# An antibody Fv against a cyanobacterial XRE family regulator

We start with an antibody Fv whose heavy-chain loops sit across the end of a helix near the target's N-terminus and the loop that follows. That target is an XRE family transcriptional regulator from Cyanophyceae, possibly just one domain of it. Every structure and binding change here is a computed prediction, not an observation.

The target: MELDEFLRHWDVSREELAFICDCSLTTVNHWFSQGVDQRIPSEKHKQRLALAHHIWTAIQTEPEYLQKLRDVYYQKRRRNPAK

The starting Fv: VH: QVQLQQSDAELVKPGASVKISCKASGYGFTLRRMHWVKQKPEQGLEWIGYIRPRRGTAKYNEKFKGKATLTADKSSSTAYMQLNSLTSEDSAVYFCKMHPQEYWGQGTTLTVSS VL: DIVMTQSQKFMSTSLGNRVSVTCKASQNVRSFLAWFQQKPGQSPKTLIYSATNRKSGVPDRFTGSGSGTDFTLTINNVQSEDLAEYFCQQSYDFRLTFGGGTKLEIK

This is the structural model for those sequences.
Amino acid sequence: MELDEFLRHWDVSREELAFICDCSLTTVNHWFSQGVDQRIPSEKHKQRLALAHHIWTAIQTEPEYLQKLRDVYYQKRRRNPAK
Amino acid sequence: QVQLQQSDAELVKPGASVKISCKASGYGFTLRRMHWVKQKPEQGLEWIGYIRPRRGTAKYNEKFKGKATLTADKSSSTAYMQLNSLTSEDSAVYFCKMHPQEYWGQGTTLTVSS
Amino acid sequence: DIVMTQSQKFMSTSLGNRVSVTCKASQNVRSFLAWFQQKPGQSPKTLIYSATNRKSGVPDRFTGSGSGTDFTLTINNVQSEDLAEYFCQQSYDFRLTFGGGTKLEIK
């Protein structure tokens, strides 16, 4: 599944993309860079996006691992509102 | 367990505004887009737009730009659609729907009558 | 905009028969297609998502097939409760578009 196609359906952060694709946040940030530093997702990343889309479309609730990631992320922001 | 509960039917005068609510439960409200759809008899289903609850940003069908305003309240897991400058052509059933899991609200009937 | 066309507006059948409702997209939507059932006076209910996947709680007599531009909802062993209108929806683009609907009547 192409990154653009995935983002048409799901409102995920770059941190959540890194978790879904099993890669670093730095790698994800390169997908959104402009110019010569831009990288595209690998076939493995695209396969993980397709798997997430298929699973999330089939289930009624958000997957547990994404819920946990979101909970940790928002708890950090509440404790440290500056960052 | 996913549920989309819409506000009650509305009877309003031409020129008025109305705000329809859609309360979501049983899922992560901020992950998914909430879409709004208009249904009139004999005209089928017409997409109005969506709201991204996490960012509070909306996208609209050009036909409804200026007519509809979409908002969301993350703390109450509720999406809202305001319809302005109502005419008899706005009389319809309005649905919220969650994408991509494709759940529908029960519908809100709007009747615009003098 | 991606135009979704359901060429048959009305279909009539008998109990126990097999019917097929078709939907054509004006451009390739891959498998980003859903089928909805709407009974008179009710909200739509999802039958099929991702072109072929039956939603939980939907009877197995409902099947979805196709990809790209040509899609079919097949109803086997039609029951009296299948009296409804059937719509397709594409979600390949963020701008959702719907087929015009097919009303199924049961003799």
């Amino acid at each position: 599944m192409e990154l653009d196609e995935f983002l048409r359906h799901w409102d995920v952060s770059r941190e959540e993309l890194a978790f879904i694709c099993d890669c670093s946040l730095t790698t994800v940030n390169h997908w959104f860079s402009q110019g010569v530093d831009q990288r595209i997702p690998s076939e493995k990343h695209k396969q993980r996006l397709a798997l997430a889309h298929h699973i999330w479309t089939a289930i009624q609730t958000e997957p547990e691992y994404l819920q946990k990631l979101r909970d940790v992320y928002y708890q950090k922001r509440r404790r440290n509102p500056a960052k | 367990q996913v549920q989309l509960q819409q506000s009650d039917a509305e009877l309003v005068k031409p020129g008025a505004s109305v705000k329809i609510s859609c309360k979501a439960s049983g899922y992560g409200f901020t992950l998914r887009r909430m879409h709004w759809v208009k249904q009139k008899p004999e005209q089928g289903l017409e997409w109005i737009g969506y709201i991204r609850p996490r960012r509070g940003t909306a996208k609209y069908n050009e036909k409804f730009k200026g007519k509809a305003t979409l908002t969301a309240d993350k703390s109450s897991s509720t999406a809202y659609m305001q319809l302005n400058s109502l005419t008899s052509e706005d009389s319809a059933v309005y649905f919220c729907k969650m994408h991509p899991q494709e759940y529908w609200g029960q519908g809100t009937t709007l009747t615009v009558s003098s | 905009d991606i135009v979704m066309t359901q060429s048959q507006k009305f279909m009539s059948t008998s109990l126990g028969n097999r019917v097929s409702v078709t939907c054509k997209a004006s451009q390739n939507v891959r498998s980003f297609l859903a089928w909805f059932q709407q009974k008179p006076g009710q909200s739509p209910k999802t039958l099929i998502y991702s072109a072929t996947n039956r939603k939980s709680g939907v009877p197995d007599r409902f099947t979805g097939s196709g990809s790209g531009t040509d899609f079919t909802l097949t109803i086997n062993n039609v029951q009296s409760e299948d009296l409804a209108e059937y719509f397709c929806q594409q979600s390949y683009d963020f701008r959702l578009t719907f087929g015009g609907g097919t009303k199924l009547e049961i003799k």

Binder residues carry HC or LC, for heavy or light chain, and unlabelled residues are the target's. Numbering runs sequentially along each chain.

HC CDR3 rests on His9, Trp10 and Thr57, while HC Arg52 and HC Arg54 form salt bridges with Asp11 and Glu16. From the side, LC Phe32 meets His9 and LC Arg30 pairs with Glu5. Each step tests a substitution against the best design so far, which we call the reference.

## Step 1: LC Y92W

LC Tyr92, in CDR3, only grazes Glu5 and Arg8. With Y92W, the binder is predicted to bind more avidly than the reference, and we carry it forward. Tryptophan packs against both residues, and its backbone hydrogen-bonds to Arg8. The larger ring probably covers their long side chains better, outweighing the loss of the LC Arg30 salt bridge.

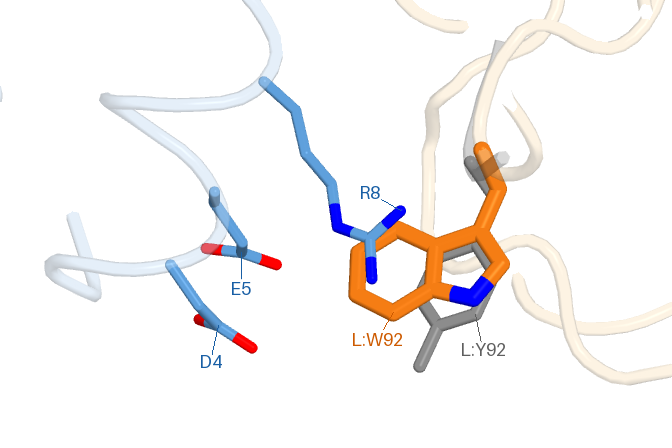
LC Y92W near Asp4, Glu5 and Arg8, with the old side chain gray, the new one orange and target residues blue. These views use one predicted model apiece and draw its polar contacts as dashes; the text counts only contacts that most of the models share.

## Step 2: HC R32P

In the reference, HC Arg32 of CDR1 lies against Trp10 and hydrogen-bonds to the backbones of Trp56 and Gln60. Think of R32P as a predicted downgrade, so arginine stays. Proline just brushes His9 and Trp10. It lacks both arginine's reach and its hydrogen-bond donors, which likely explains the loss.

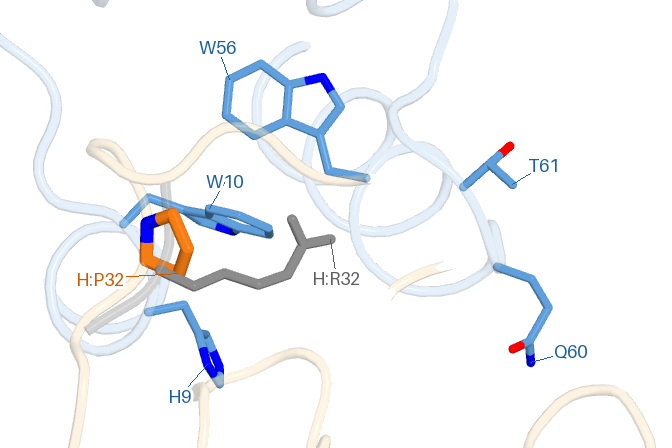
HC R32P with His9, Trp10, Trp56 and Gln60.

## Step 3: HC R54L

HC Arg54, in CDR2, bonds to the Asp11 backbone and pairs with Glu16. If R54L is introduced, binding is expected to weaken, and the reference stands. Leucine settles against Arg70 and Tyr74 instead. That packing apparently cannot replace a positive charge beside an acidic patch.

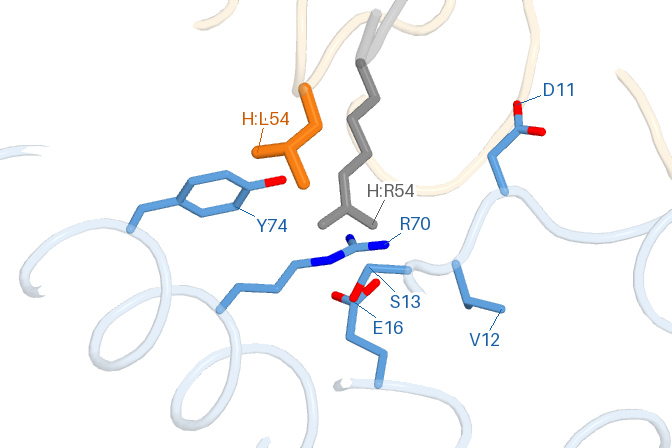
HC R54L with Asp11, Glu16, Arg70 and Tyr74.

## Step 4: HC L31Y

HC Leu31, in CDR1, touches Trp56 and makes a backbone-to-backbone hydrogen bond with Asp11. L31Y probably leaves the binder holding more tightly, by the prediction, and it joins the reference. Tyrosine keeps the backbone bond, packs on Val12 and Glu16, and hydrogen-bonds to Glu16. A ring with a polar tip seems to suit this partly greasy, partly charged spot. The LC Arg30 salt bridge also returns.

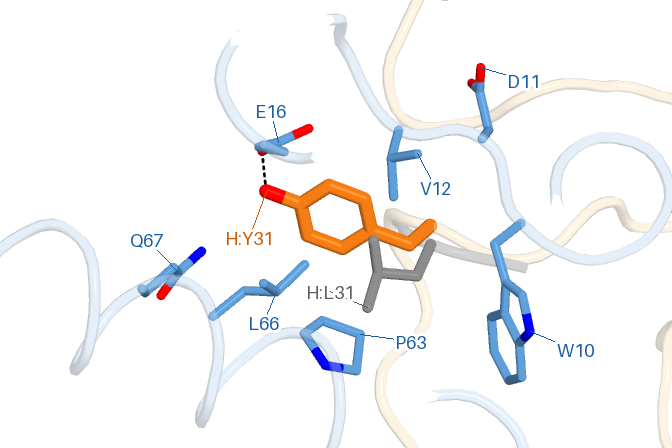
HC L31Y with Asp11, Val12 and Glu16.

## Step 5: LC W92F

Back to LC Trp92, which covers Glu5 and Arg8. The computed effect of W92F on binding is strongly detrimental, so we keep tryptophan. Phenylalanine holds on to Arg8 but lets go of Glu5. Together with the original tyrosine, this suggests that a single ring is too small, though the contacts hardly explain so large a drop.

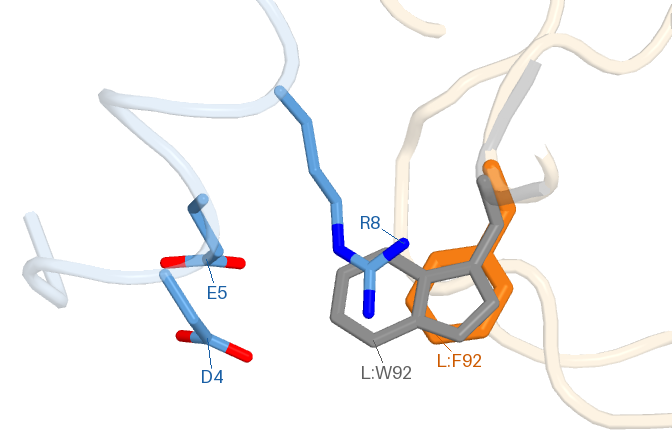
LC W92F with Asp4, Glu5 and Arg8.

## Step 6: LC F32L

Nearby, in CDR1, LC Phe32 packs against Glu5, Arg8 and His9. The F32L binder should, in the model, bind less avidly than the reference, and we set it aside. Leucine touches the same residues, so the contacts alone give no explanation. Perhaps a flat ring fits this helix face better than a branched chain.

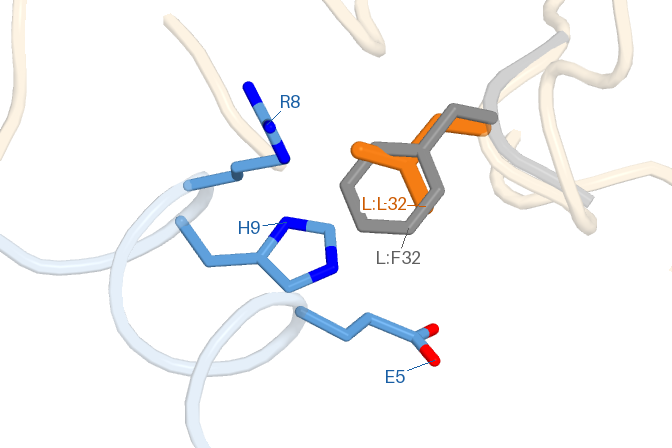
LC F32L with Glu5, Arg8 and His9.

## Step 7: HC H99Y

HC His99, in CDR3, packs on His9 and hydrogen-bonds to both His9 and the Arg8 backbone. Count H99Y as a downgrade to predicted binding; histidine remains. Tyrosine preserves the His9 contacts but loses the bond to Arg8, and HC Arg33 loses its bond to the Leu7 backbone. The longer side chain may crowd this small polar network.

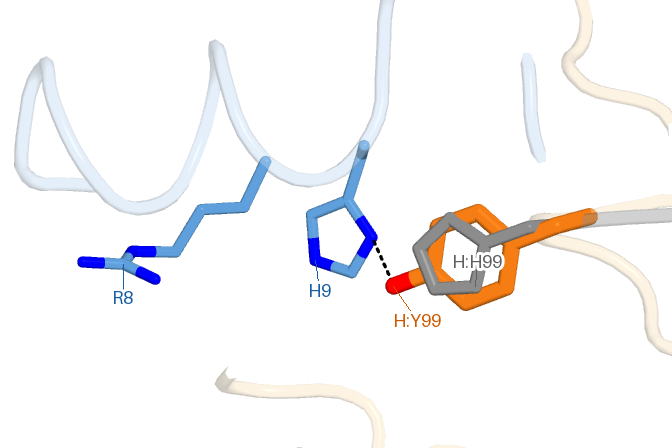
HC H99Y with Arg8 and His9.

## Step 8: HC Q101E

Along the same loop, HC Gln101 rests on Thr57 and hydrogen-bonds to its backbone and to Gln60. If we introduce Q101E, binding is expected to stay about the same, and the reference is unchanged. Yet glutamate makes no lasting contact with the target. Either the glutamine's bonds are worth little, or a new contact between LC Phe94 and Arg8 compensates.

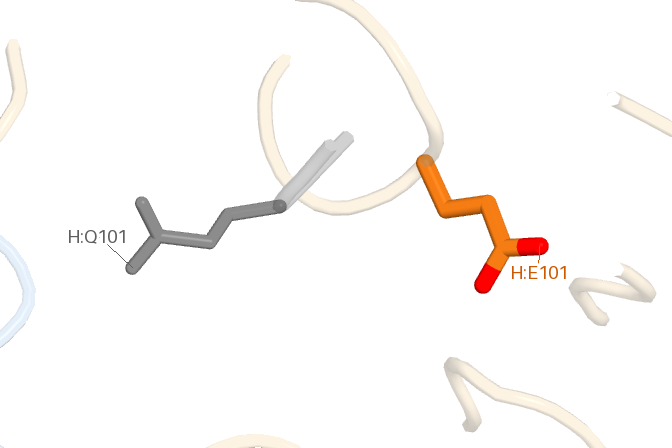
HC Q101E, with no target residue close enough to be drawn.

## Step 9: HC Y31T

HC Tyr31 has its backbone bond to Asp11 and its ring against Val12 and Glu16. Y31T is predicted to leave the binder holding far less tightly, so it is dropped. Only the backbone bond survives, and HC Arg54 and HC Arg55 lose packing too. Threonine probably offers too little nonpolar surface here.

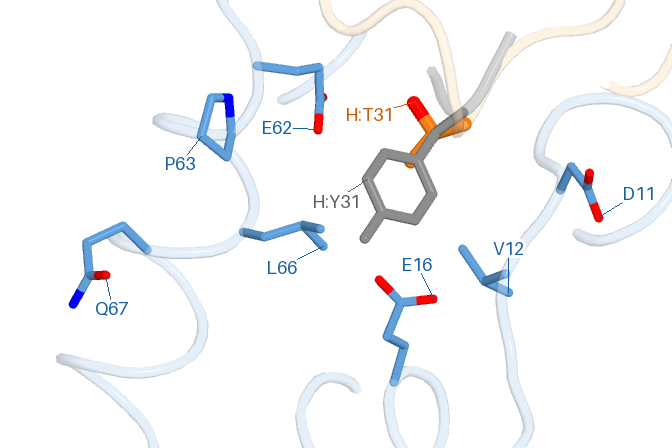
HC Y31T with Asp11, Val12 and Glu16.

## Step 10: LC F32Q

We return to LC Phe32, lying across Glu5, Arg8 and His9. The modelled effect of F32Q is severely detrimental, and phenylalanine stays. Glutamine hydrogen-bonds to Glu5 but gives up the packing, and the LC Arg30 salt bridge disappears. Since leucine costs less, nonpolar coverage seems to matter more than a polar bond.

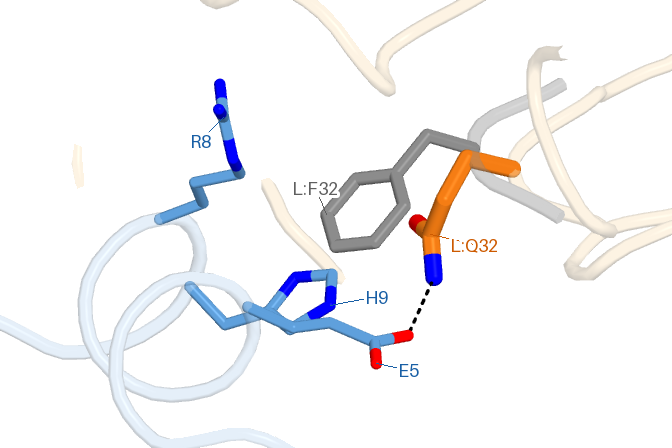
LC F32Q with Glu5, Arg8 and His9.

## Step 11: HC Y31K

Again we start from HC Tyr31, which contacts Asp11, Val12 and Glu16. With Y31K, the binder is expected to bind less avidly than the reference, which we retain. Lysine keeps the backbone bond but lies against Trp10 and Trp56, forming no salt bridge with Glu16. HC Arg54 also switches from Glu16 to Asp11. A positive charge here apparently cannot make up for the ring's packing.

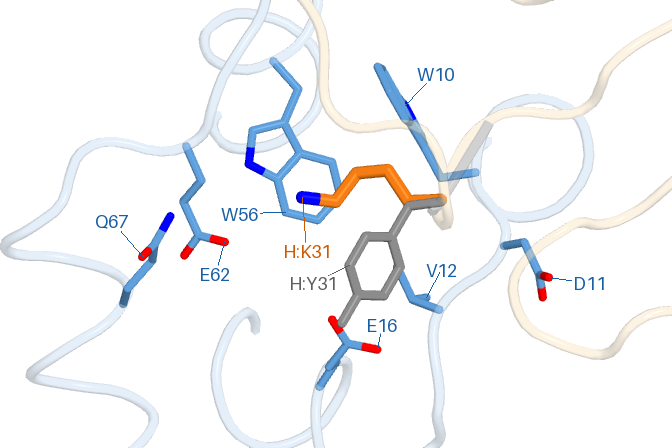
HC Y31K with Trp10, Asp11, Glu16 and Trp56.

## Step 12: HC R55E

HC Arg55, in CDR2, packs against Asp11 and forms a salt bridge with it. Think of R55E as a computed downgrade, and one we leave behind. Glutamate puts a negative charge next to Asp11, and HC Arg54 again abandons Glu16 for Asp11. Repulsion in place of attraction is the likely cause.

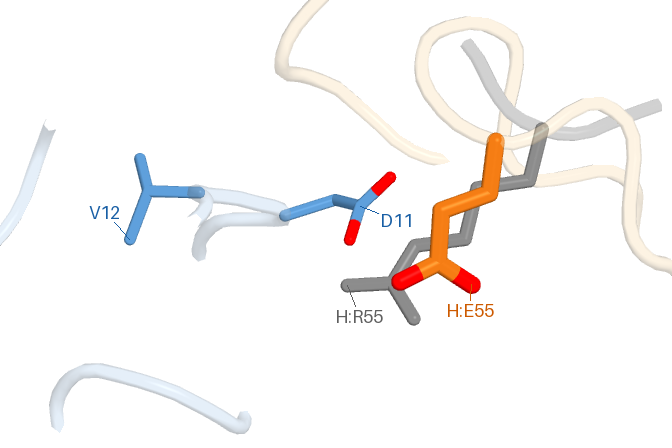
HC R55E with Asp11 and Val12.

## Step 13: HC Y31P

HC Tyr31, remember, bonds to Asp11 and Glu16 and covers Val12. If Y31P is introduced, predicted binding stays about level, and tyrosine remains in the reference. Proline keeps the backbone bond and nestles against Trp10, Asp11, Val12 and Trp56. So the Glu16 hydrogen bond looks replaceable. Tyrosine and proline both pack on Val12 here, unlike leucine, threonine and lysine, which may be what sets them apart.

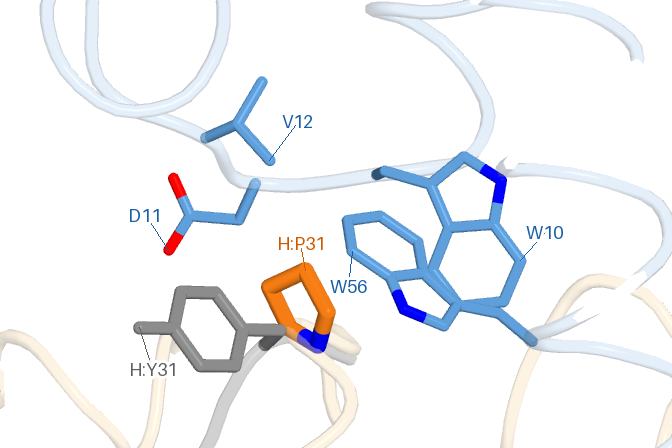
HC Y31P with Trp10, Asp11, Val12 and Trp56.

## Step 14: HC R54F

HC Arg54 now packs on Asp11 and Ser13 while pairing with Glu16. In all likelihood, the model says, R54F leaves the binder holding much less tightly, so arginine stays. Phenylalanine touches only Asp11, and HC Arg55 loses its packing there. As with leucine, the missing salt bridge is the probable reason.

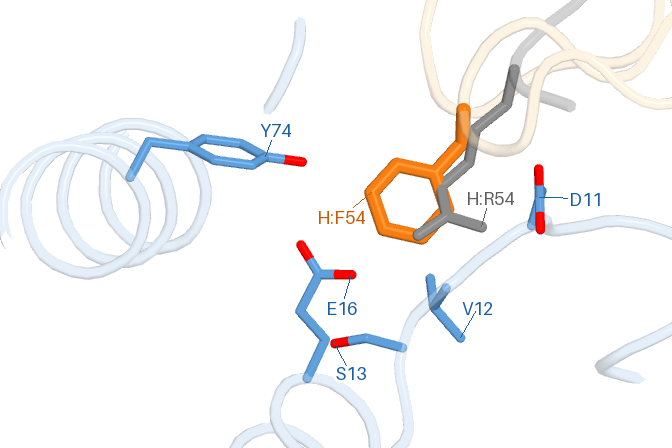
HC R54F with Asp11, Ser13 and Glu16.

## Step 15: LC F32T

LC Phe32 still spans Glu5, Arg8 and His9. The predicted effect of F32T is highly detrimental, and we discard it. Threonine scarcely reaches Glu5 and His9, and misses Arg8. Like glutamine, it seems unable to supply the broad nonpolar face this helix favors.

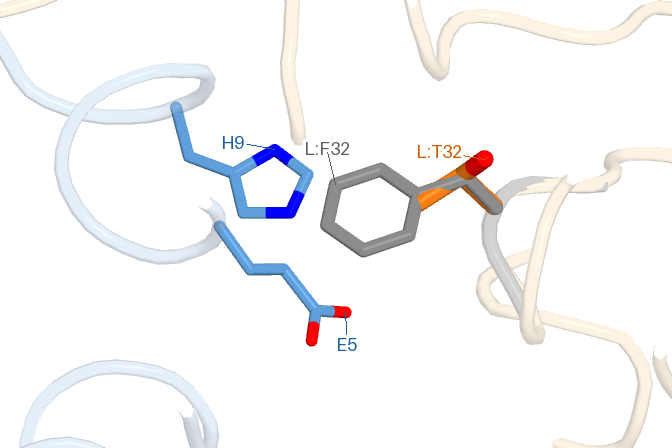
LC F32T with Glu5 and His9.

## Step 16: HC Y27W

HC Tyr27, in CDR1, touches only Gln60. With Y27W, the binder should bind more avidly than the reference, according to the prediction, and we adopt it. Tryptophan packs against Trp10, Trp56, Leu66 and the loop from Ile59 to Pro63, and hydrogen-bonds to the Ile59 backbone. Filling this largely hydrophobic niche plausibly drives the gain. HC Tyr31 also trades its Glu16 contact for a hydrogen bond to Arg70.

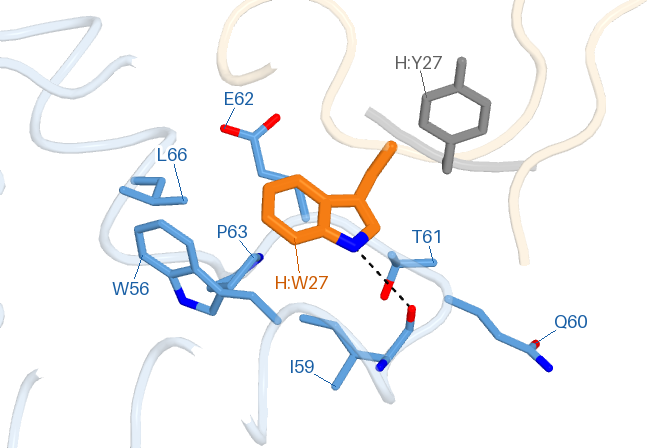
HC Y27W with Trp56, Ile59, Gln60, Pro63 and Leu66.

## Step 17: HC R55Y

In this reference, HC Arg55 only skims Asp11. Think of R55Y as neutral for predicted binding, so the reference stands. Tyrosine makes equally little contact. The position now seems peripheral, and unlike glutamate, tyrosine brings no charge to repel Asp11.

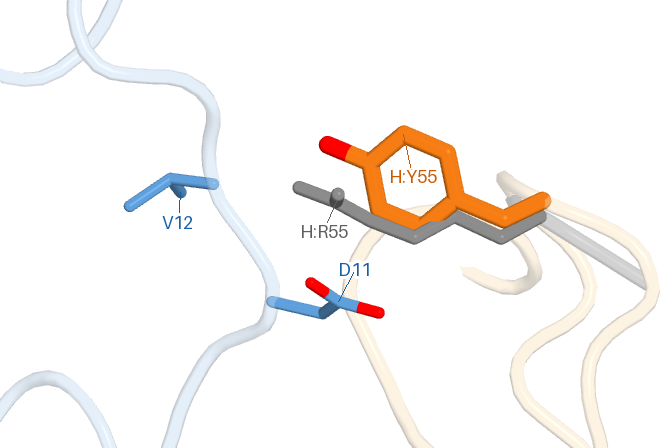
HC R55Y with Asp11 and Val12.

## What this target wants

The best design combines LC Y92W + HC L31Y + HC Y27W. Its interface is modelled with confidence, and it is predicted to bind far better than the starting Fv.

Its sequence: VH: QVQLQQSDAELVKPGASVKISCKASGWGFTYRRMHWVKQKPEQGLEWIGYIRPRRGTAKYNEKFKGKATLTADKSSSTAYMQLNSLTSEDSAVYFCKMHPQEYWGQGTTLTVSS VL: DIVMTQSQKFMSTSLGNRVSVTCKASQNVRSFLAWFQQKPGQSPKTLIYSATNRKSGVPDRFTGSGSGTDFTLTINNVQSEDLAEYFCQQSWDFRLTFGGGTKLEIK

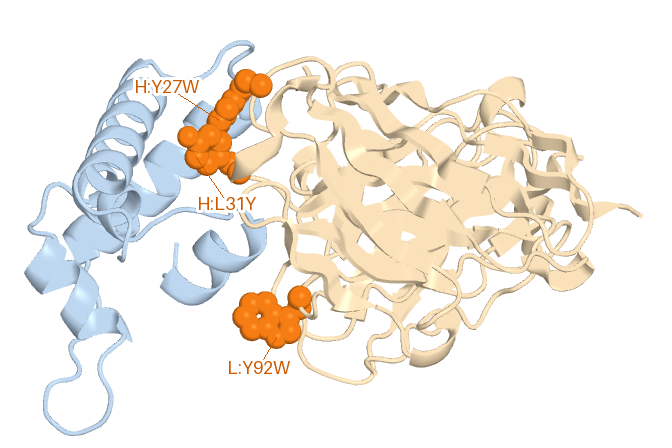
The whole final complex, with the target pale blue, the binder pale orange and the side chains that differ from the start as orange spheres.

The predictions favor large aromatic side chains at several sites. Tryptophan at HC 27 fills the niche by Trp56, Ile59 and Leu66, while LC Trp92 and LC Phe32 together cover the helix bearing Glu5, Arg8 and His9. HC 31 bonds to Asp11 through its backbone and needs a side chain that packs well. Tyrosine serves, ending up against Leu66 and Arg70, and proline did about as well when tested.

The predictions also favor arginine at HC 54 for Glu16, arginine at HC 32 against Trp10, and the compact histidine at HC 99 against His9. HC 101 tolerates glutamate, and HC 55 tolerates tyrosine.

What they disfavor is a smaller or polar side chain at LC 32, a single ring at LC 92, threonine or lysine at HC 31, proline at HC 32, a hydrophobic replacement for HC Arg54, and a negative charge beside Asp11.